# Meeting a Lysine-Rich Helix: An Antibody Against V-Type ATP Synthase Subunit F

The most distinctive residue at this site is a tryptophan, the only one in the target chain. It sits on a helix studded with lysines, and a binder here must deal with a broad aromatic surface and several positive charges at once. The target is subunit F of the V-type ATP synthase from Spirochaetales, part of a rotary machine that couples ATP chemistry to ion movement across a membrane.

Everything here, structures and effects on binding alike, was computed by a predictive model; nothing was measured at the bench.

Target sequence: MEYFVIGDEDTVLGFSLVGVSGIACSSEEDVKAAWSKATEDKEHGVIIITDECAAFIRDTVDRYLFTMSFPLVVEIPSRKSTGTTDLRELVNEAIGVSI

The binder is an antibody Fv, with a heavy chain (HC) and a light chain (LC), each numbered sequentially along the chain shown.

Starting design: VH: EVQLQESGPSLVKPSQTLSLTCSVTGDSFSFGLWSWIRKFPGNKLEYMGYIDYLDFTFYHPSLKSRISITRDTSKNQYYLQLNSVTTEDTATYYCARELLKYWGQGTSVTVSS VL: DIVLTQSPATLSVTPGDSVSLSCRASQSVLRLLHWYQQKSHESPRLLIKYASKLVSGIPSRFSGSGSGTDFTLSINSVETEDFGMYFCQQFGGTHETFGGGTKLEIK

Predicted starting complex, target first:
Amino acid sequence: MEYFVIGDEDTVLGFSLVGVSGIACSSEEDVKAAWSKATEDKEHGVIIITDECAAFIRDTVDRYLFTMSFPLVVEIPSRKSTGTTDLRELVNEAIGVSI
Amino acid sequence: EVQLQESGPSLVKPSQTLSLTCSVTGDSFSFGLWSWIRKFPGNKLEYMGYIDYLDFTFYHPSLKSRISITRDTSKNQYYLQLNSVTTEDTATYYCARELLKYWGQGTSVTVSS
Amino acid sequence: DIVLTQSPATLSVTPGDSVSLSCRASQSVLRLLHWYQQKSHESPRLLIKYASKLVSGIPSRFSGSGSGTDFTLSINSVETEDFGMYFCQQFGGTHETFGGGTKLEIK
């Protein structure tokens, strides 16, 4: 099972520390491109997306979750939206790995 | 199994429009990118651009004013249109899918008078 | 554009040698880099995805490493079928770009 992350730069960097590849996004265009690239690889069993990034493509993510059961899409809080969440804790909750 | 086949003219005159078709068979995967890549004499590769499953397009900036990538899902085809060609557009053109894992065999296009 | 600089341009080796091919990006692409092989008269073949992940069906003598700006493709004990062109490709910037390639040839 392989993971892929779509999020802000700090979140993506954090996941990269545990070997999870991802695309950092700051705009709707960034997120659209990242989503298409993330879903293009059939080996991605889990796509992790921050709430701020998912908001840019809310209809796309919701439609995907409604019509598809694979890969699993996991929405996580962004560091901006939580303000105080430790990046290690966020990674642990998303993929169950202690760093 | 996924197969891609490029088709179109092998010779185009300068200032005309190059139009190529990629036909896709054996592909049940409806997501991702439909890409065009070209290889110049001298083995230099250029990623020309793509259209995604939401019909968004992304183009190499040097081509943006003259390139169009479109698709027809009912025919399982996608298309490259390159306007105002010059001899510098002489190349082998490839279509590709799925992280550029599946490539067509390529079609050689010469731009000359 | 993110420029990918591959070195050396040509690498002449004897079968059995172990080699490393370099790809350097003009700015960080994290791990968003793929490696391709293209033999004469063939289409490119994806070898390594996301800098270090070996593609199914590719021999284990191929490996990739690096992140950020510096990437390496390694071939442990080159075999005769390995001669050809090798390209890196990035998708961490606004446009996908390829490196200029490294030709692996028999000494």
């Amino acid at each position: 099972m392989e993971y892929f992350v779509i999020g802000d730069e700090d979140t993506v960097l954090g996941f990269s520390l545990v070997g999870v590849s991802g695309i950092a996004c700051s705009s709707e265009e960034d997120v659209k491109a990242a989503w298409s690239k993330a879903t293009e690889d059939k080996e991605h069993g889990v796509i992790i997306i921050t709430d701020e990034c998912a908001a840019f493509i809310r209809d796309t993510v919701d439609r995907y979750l409604f019509t598809m059961s694979f890969p699993l899409v996991v929405e996580i809080p962004s560091r901006k939206s939580t303000g105080t969440t430790d990046l290690r804790e966020l990674v642990n909750e998303a993929i169950g790995v202690s760093i | 199994e996924v197969q891609l086949q490029e088709s179109g003219p092998s010779l185009v005159k300068p200032s005309q429009t190059l139009s190529l078709t990629c036909s896709v068979t054996g592909d049940s995967f409806s997501f991702g990118l439909w890409s065009w890549i070209r290889k110049f004499p001298g083995n230099k590769l250029e990623y020309m651009g793509y259209i995604d499953y939401l019909d968004f397009t992304f183009y190499h900036p040097s081509l943006k004013s003259r390139i169009s990538i479109t698709r027809d899902t009912s025919k399982n085809q996608y298309y490259l249109q390159l306007n105002s060609v010059t001899t510098e557009d002489t190349a082998t053109y490839y279509c590709a899918r799925e992280l550029l894992k599946y490539w067509g065999q390529g079609t050689s296009v010469t731009v000359s008078s | 554009d993110i420029v990918l600089t591959q070195s050396p341009a040509t690498l002449s080796v004897t079968p059995g040698d172990s080699v490393s091919l370099s790809c350097r990006a003009s700015q960080s692409v994290l791990r968003l880099l793929h490696w391709y092989q293209q033999k004469s008269h063939e289409s490119p073949r994806l070898l390594i995805k996301y800098a270090s992940k070996l593609v199914s069906g590719i021999p284990s003598r191929f490996s990739g490493s690096g992140s950020g700006t510096d990437f390496t493709l390694s071939i442990n004990s080159v075999e005769t079928e390995d001669f050809g062109m090798y390209f890196c490709q990035q998708f961490g910037g606004t446009h996908e770009t390829f490196g200029g390639g490294t030709k692996l040839e028999i000494k």

In the starting model, HC covers the helix around W35, S36, K37 and E40, while LC reaches the strands near F4 and I23 and the acidic residues E2, D41 and E43. Each round changes the best design so far, called the parent.

## From K37 to W35

Round 1 is HC F58→H + LC E96→Y. The pair is a much poorer predicted binder, so the parent stays. HC F58, in CDR-H2, had no lasting contact with the target. LC E96, in CDR-L3, formed a salt bridge with target K37, which tyrosine cannot do. That lost charge is a likely factor, but the variant's placement is too uncertain to read new contacts, and the two mutations are not separated.

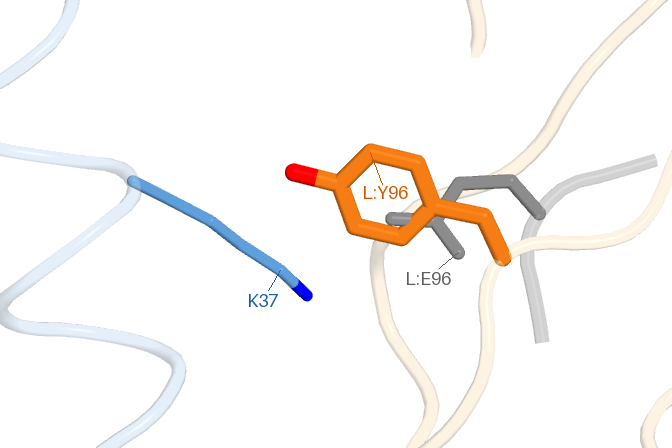
LC E96→Y beside target K37, with the old side chain in gray, the new one in orange and the target in blue. Each close-up shows one of several predicted models, with close polar atoms joined by dashes; only those that persist from model to model count as bonds in the text.

Round 2 is HC L54→N + HC L99→V + LC Y50→D + LC K53→L. It scores level with the parent, which is kept. In CDR-H2, N54 loses L54's contact with T60. In CDR-H3, V99 shifts from D41 to E40 and gives up a backbone hydrogen bond to E40. In CDR-L2, D50 leaves F4, S21 and H44 and brings a negative charge near E2, while L53 loses K53's salt bridge with E2. LC K49 picks up a salt bridge with E2 instead, which may offset part of the loss.

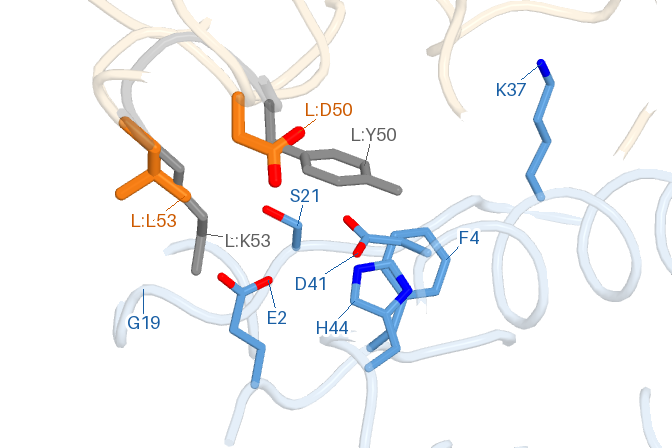
LC Y50→D and K53→L near target residues E2, F4, S21, D41 and H44.

Round 3 is HC Y53→L + HC F56→E + LC K49→Y + LC K53→N. By the model, this version is far less likely to bind, and the parent remains. In CDR-H2, Y53 hydrogen-bonded to W35 and lay against it, while F56 covered K32. On LC, framework K49 paired with D41 and E43, and K53 in CDR-L2 with E2. Losing both lysines opposite acidic residues probably hurts, though the four changes cannot be untangled and the new contacts are unclear.

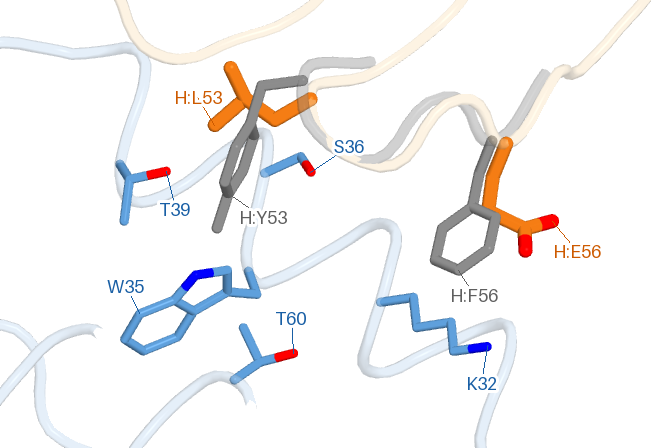
HC Y53→L and F56→E near target K32, W35, S36 and T60, with the variant laid onto the earlier design's pose.

Round 4 is a single mutation, LC E96→M. It is predicted to impair binding, and the parent stays. This time the effect belongs to one position: E96 had its salt bridge with K37, and uncharged methionine cannot replace it. The model does not settle on where the methionine goes.

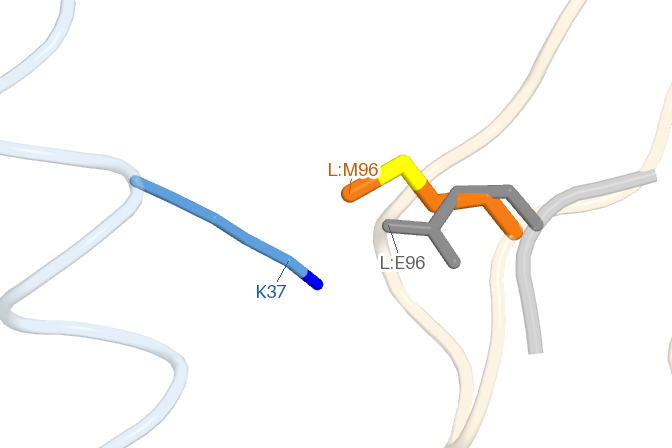
LC E96→M beside target K37.

## The strand patch around F4 and I23

Round 5 is HC F29→I + HC G32→A + LC L30→F + LC K53→A. The combination is computed to be strongly unfavorable and is dropped. In CDR-H1, F29 had no lasting contact and G32 only grazed S36 and E40. In CDR-L1, L30 brushed V12. K53 held the salt bridge with E2, the one substantial contact among the four. Its loss may contribute, but round 2 also lost it without a clear penalty, so the contacts leave much unexplained.

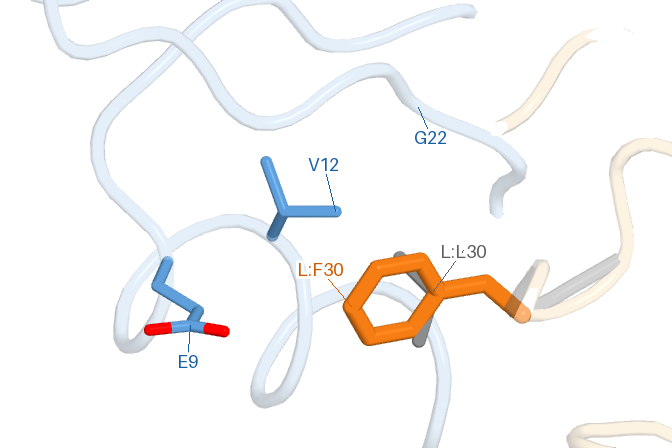
LC L30→F near target E9, V12 and G22, with the variant laid onto the earlier design's pose.

Round 6 is HC F56→H + HC F58→H + LC L30→G + LC Y50→L. It scores below the parent, which carries on. F56 had covered K32, and LC Y50 had rested on F4, S21 and H44; F58 and L30 contributed little. All four replacements are smaller, so lost coverage is a reasonable suspicion, though the variant's contacts are not reliably modelled and no single change can be blamed.

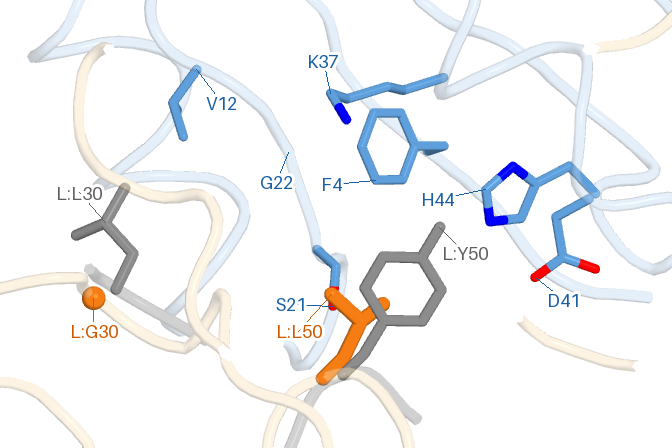
LC Y50→L and L30→G near target F4, V12, S21, G22 and H44, with the variant laid onto the earlier design's pose.

Round 7 is HC L99→F + LC L32→F. This is a far poorer predicted binder, and the parent is retained. L99, in CDR-H3, touched D41 and made a backbone hydrogen bond to E40. L32, in CDR-L1, nestled against F4, G22 and I23. Both positions receive a bulkier ring, so crowding is possible, but the model offers no dependable view of either ring.

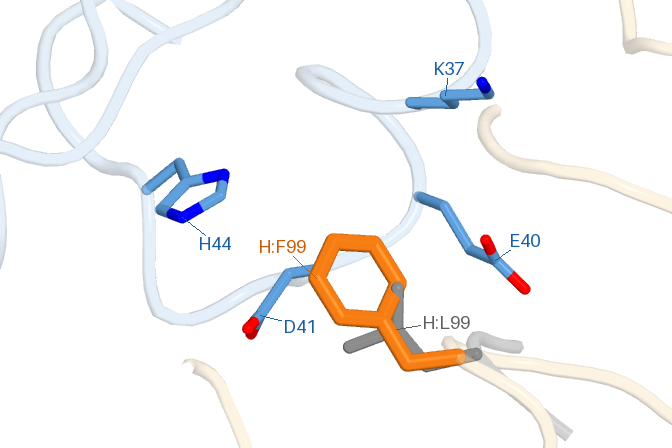
HC L99→F near target K37, E40, D41 and H44.

## W35 and the K42 corner

Round 8 is HC Y53→T + LC E96→W. The model expects much weaker binding, and the parent holds. Threonine replaces the tyrosine that lay on W35 and hydrogen-bonded to it; tryptophan replaces the glutamate paired with K37. As in rounds 1 and 4, the negative charge facing K37 disappears, a probable part of the cost. How much comes from position 53 is unknown.

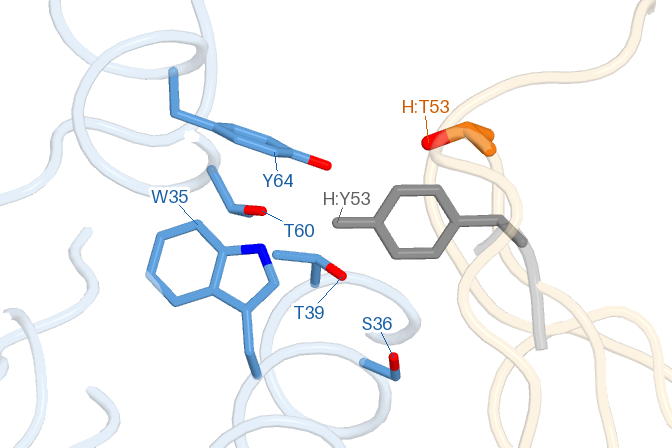
HC Y53→T near target W35, S36, T60 and Y64.

Round 9 is HC E98→K, alone. It is computed to be unfavorable, so the parent stays. E98, in CDR-H3, formed a salt bridge with K42 and a backbone hydrogen bond to E40. Lysine puts a positive charge where a negative one had faced K42, and repulsion is the likely problem, although the new side chain's position is uncertain.

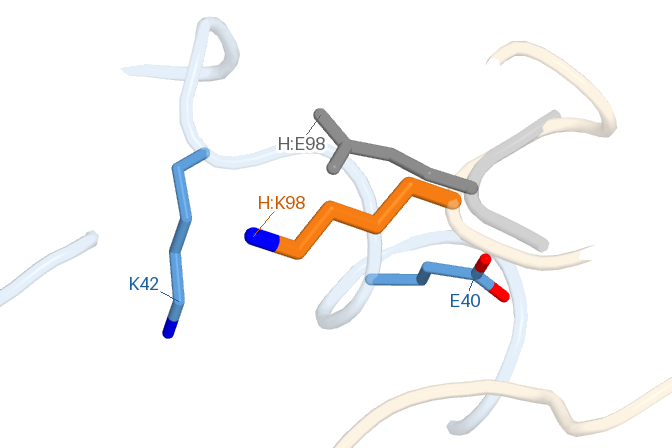
HC E98→K near target E40 and K42.

## S36 and its neighbors

Round 10 is HC D52→I + HC R97→K + LC R31→I + LC L32→W. Predicted binding drops sharply, and the parent is kept. D52, in CDR-H2, hydrogen-bonded to S36. R97, in CDR-H3, grazed E40, and LC R31 skimmed S16, G19 and S21. L32 again sat against F4, G22 and I23. Tryptophan is much larger than leucine, so crowding may recur there, but the contributions stay mixed and the new contacts unresolved.

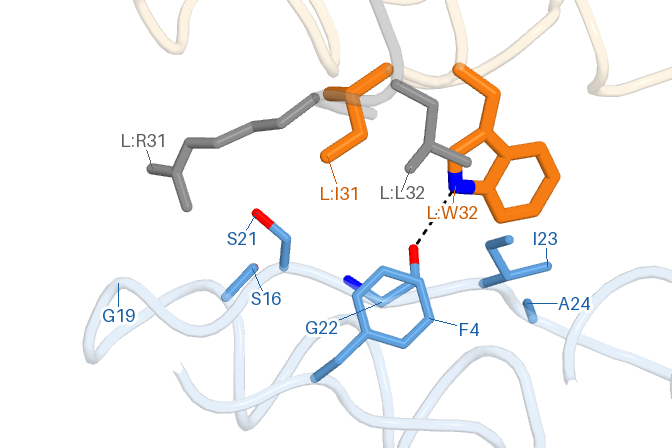
LC L32→W and R31→I near target F4, S16, S21, G22 and I23.

Round 11 is HC L33→Q, on its own. It is a better predicted binder and becomes the new parent. In CDR-H1, L33 had rested on S36, K37 and E40. Q33 still touches S36 and K37, and adds a hydrogen bond to S36 and a backbone hydrogen bond to E40. A polar side chain probably suits this polar stretch better than leucine. The gain comes despite losses elsewhere: D52's hydrogen bond to S36, and contacts from E98 to K42 and L99 to D41.

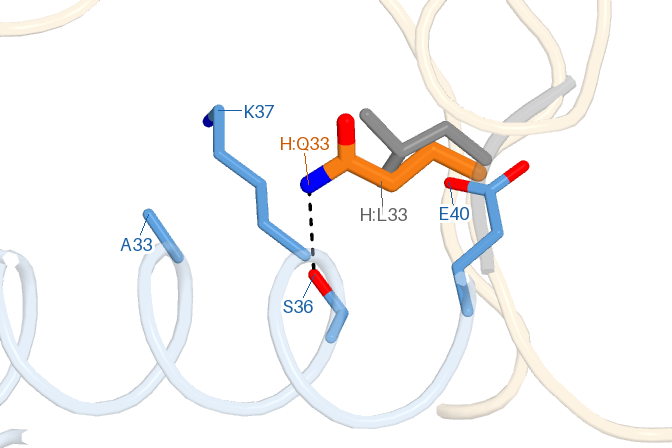
HC L33→Q near target A33, S36, K37 and E40.

## The K32 and K37 faces

Round 12 is HC F56→W + HC L99→N + LC V55→L + LC G92→A. The set is predicted to improve binding and is carried forward whole. W56 spreads over K32, W35 and T60, where F56 covered only K32. N99 loses contact with K37 but keeps its backbone hydrogen bond to E40. In CDR-L2, L55 remains without lasting contact; in CDR-L3, A92 just reaches I23 and A24. Q33 also gains a hydrogen bond to K37, while Y53 leaves W35 and R97 loses a salt bridge with E40. Tryptophan's larger surface may help, but the credit is shared.

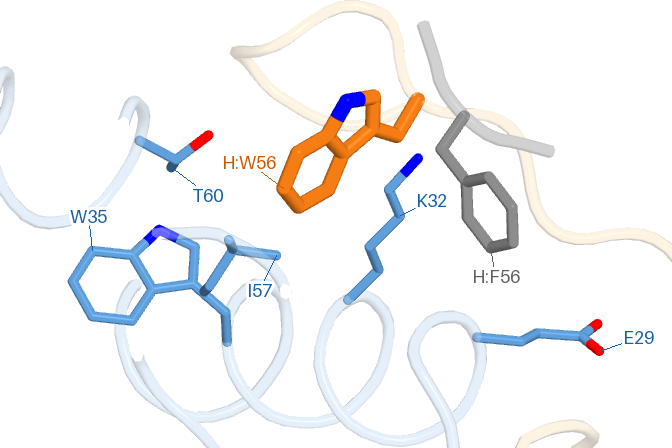
HC F56→W near target K32, W35, I57 and T60.

Round 13 is LC F91→S, alone. The variant scores below the parent, which stays. F91, in CDR-L3, lay against K37; S91 instead makes a backbone hydrogen bond to K37. G93 adds another, yet Q33 loses its hydrogen bond to K37 and LC T94 its contact with D30. Serine's small side chain likely gives up useful coverage of K37.

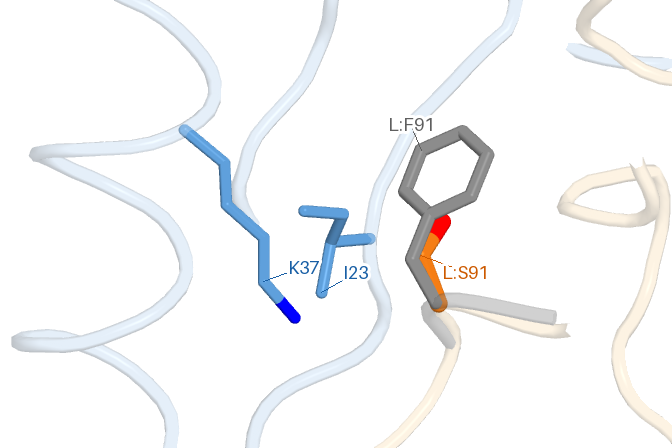
LC F91→S near target I23 and K37.

## E40 and the F70 loop

Round 14 is HC F31→R + LC H95→L. The model rates it far more likely to bind, and it becomes the new parent. F31, in CDR-H1, had touched M68. R31 hydrogen-bonds to the backbone of T39 and F70 and lies along E40, whose negative charge plausibly welcomes it. LC H95, in CDR-L3, had no lasting contact, and neither does L95. Y53 also returns to W35. The pair was tested together, so R31's share is unproven.

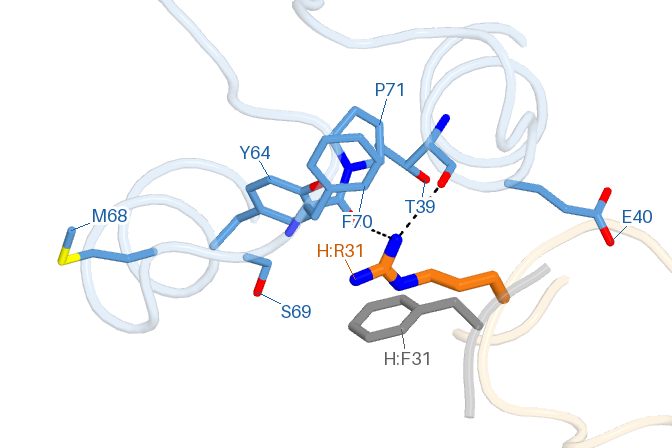
HC F31→R near target T39, E40, M68 and F70.

Round 15 is HC Y50→F + LC L32→F. Together they are predicted to impair binding severely, and the parent remains. HC position 50, in CDR-H2, touches A33 either way. LC F32 moves from I23 to V12 and G22, and its bulk may be disruptive. Elsewhere, R31 loses its hydrogen bond to the F70 backbone and Q33 its bond to K37. These shifts do not fully explain so large a drop.

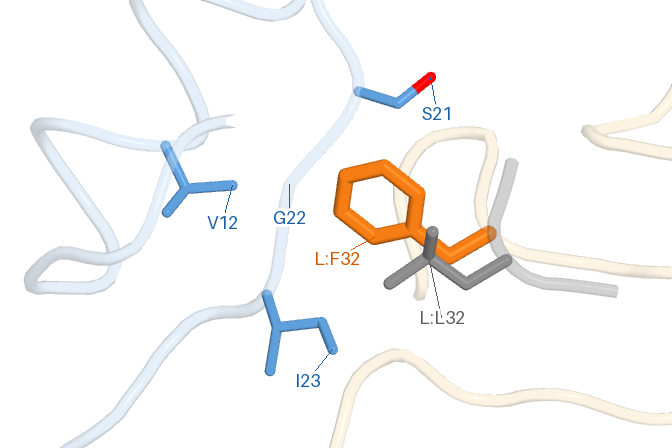
LC L32→F near target V12, S21, G22 and I23.

Round 16 is HC R97→Y + HC E98→R + LC Y50→A + LC E96→D. It comes out as a poorer predicted binder, and the parent stays. Y97 loses R97's salt bridge with E40, while R98 keeps touching E40 and gains a backbone hydrogen bond to it. A50 abandons F4 and S21. D96 preserves the salt bridge with K37, so that charge pairing is not what fails. Q33 and N99 both lose hydrogen bonds to K37. Loss of the R97–E40 charge pair is one candidate among several.

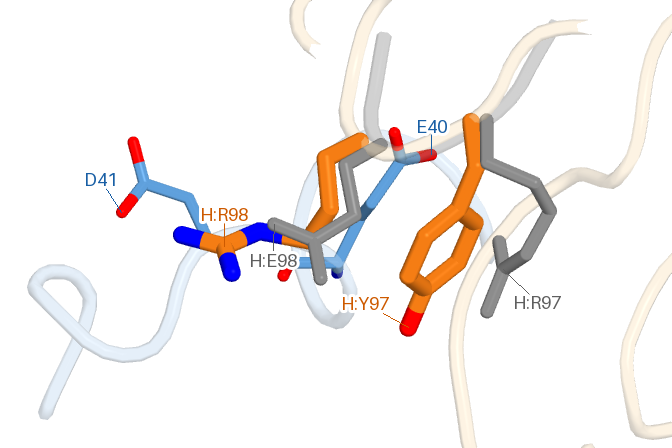
HC E98→R and R97→Y near target E40 and D41.

Round 17 is HC R31→F + LC R31→N. There is no real predicted difference, and the parent is kept. HC F31 swaps arginine's hydrogen bonds for contact with T39, E40 and Y64. In CDR-L1, N31 gains a hydrogen bond to S21 where LC R31 had no lasting contact. That new bond may offset a loss on HC, or phenylalanine may simply serve as well here; the pair cannot say.

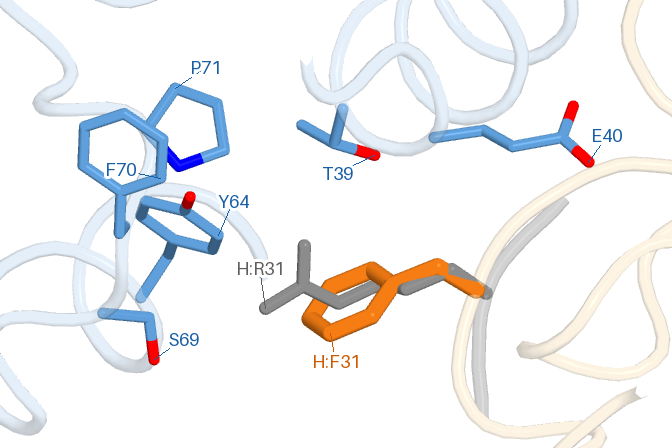
HC R31→F near target T39, E40, Y64 and F70.

## The finished interface

The best design is the parent from round 14, which combines the mutations of rounds 11, 12 and 14. It is predicted to bind far better than the starting design.

Final design: VH: EVQLQESGPSLVKPSQTLSLTCSVTGDSFSRGQWSWIRKFPGNKLEYMGYIDYLDWTFYHPSLKSRISITRDTSKNQYYLQLNSVTTEDTATYYCARENLKYWGQGTSVTVSS VL: DIVLTQSPATLSVTPGDSVSLSCRASQSVLRLLHWYQQKSHESPRLLIKYASKLLSGIPSRFSGSGSGTDFTLSINSVETEDFGMYFCQQFAGTLETFGGGTKLEIK

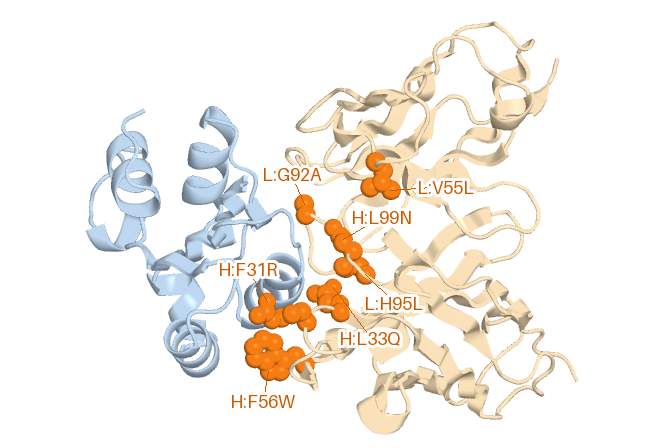
The whole final complex, with the target in pale blue, the binder in pale orange and the side chains that differ from the start as orange spheres.

## What this target wants from a binder

The predictions favor a binder that answers the helix's charges and covers its wide surfaces. The clearest lessons come from mutations tested alone. HC 33 favors polar glutamine over leucine beside S36 and K37. LC 96 favors an acid facing K37: methionine is predicted to be worse, and aspartate at least keeps the salt bridge. LC 91 favors phenylalanine over serine against K37. HC 98 favors glutamate over lysine near K42.

Other lessons are softer, because the mutations came in groups. A large aromatic at HC 56 looks promising over K32 and T60, and tyrosine at HC 53 looks worth keeping against W35. LC 32 seems to prefer leucine, since every set with a bulkier ring there did much worse. Lysines at LC 49 and 53 match the acidic E43 and E2, though losing the one at 53 was not always costly. At HC 31, arginine and phenylalanine both remain plausible.

What the predictions advise against is removing the negative charge opposite K37, placing a positive one by K42, or crowding the strand patch near I23.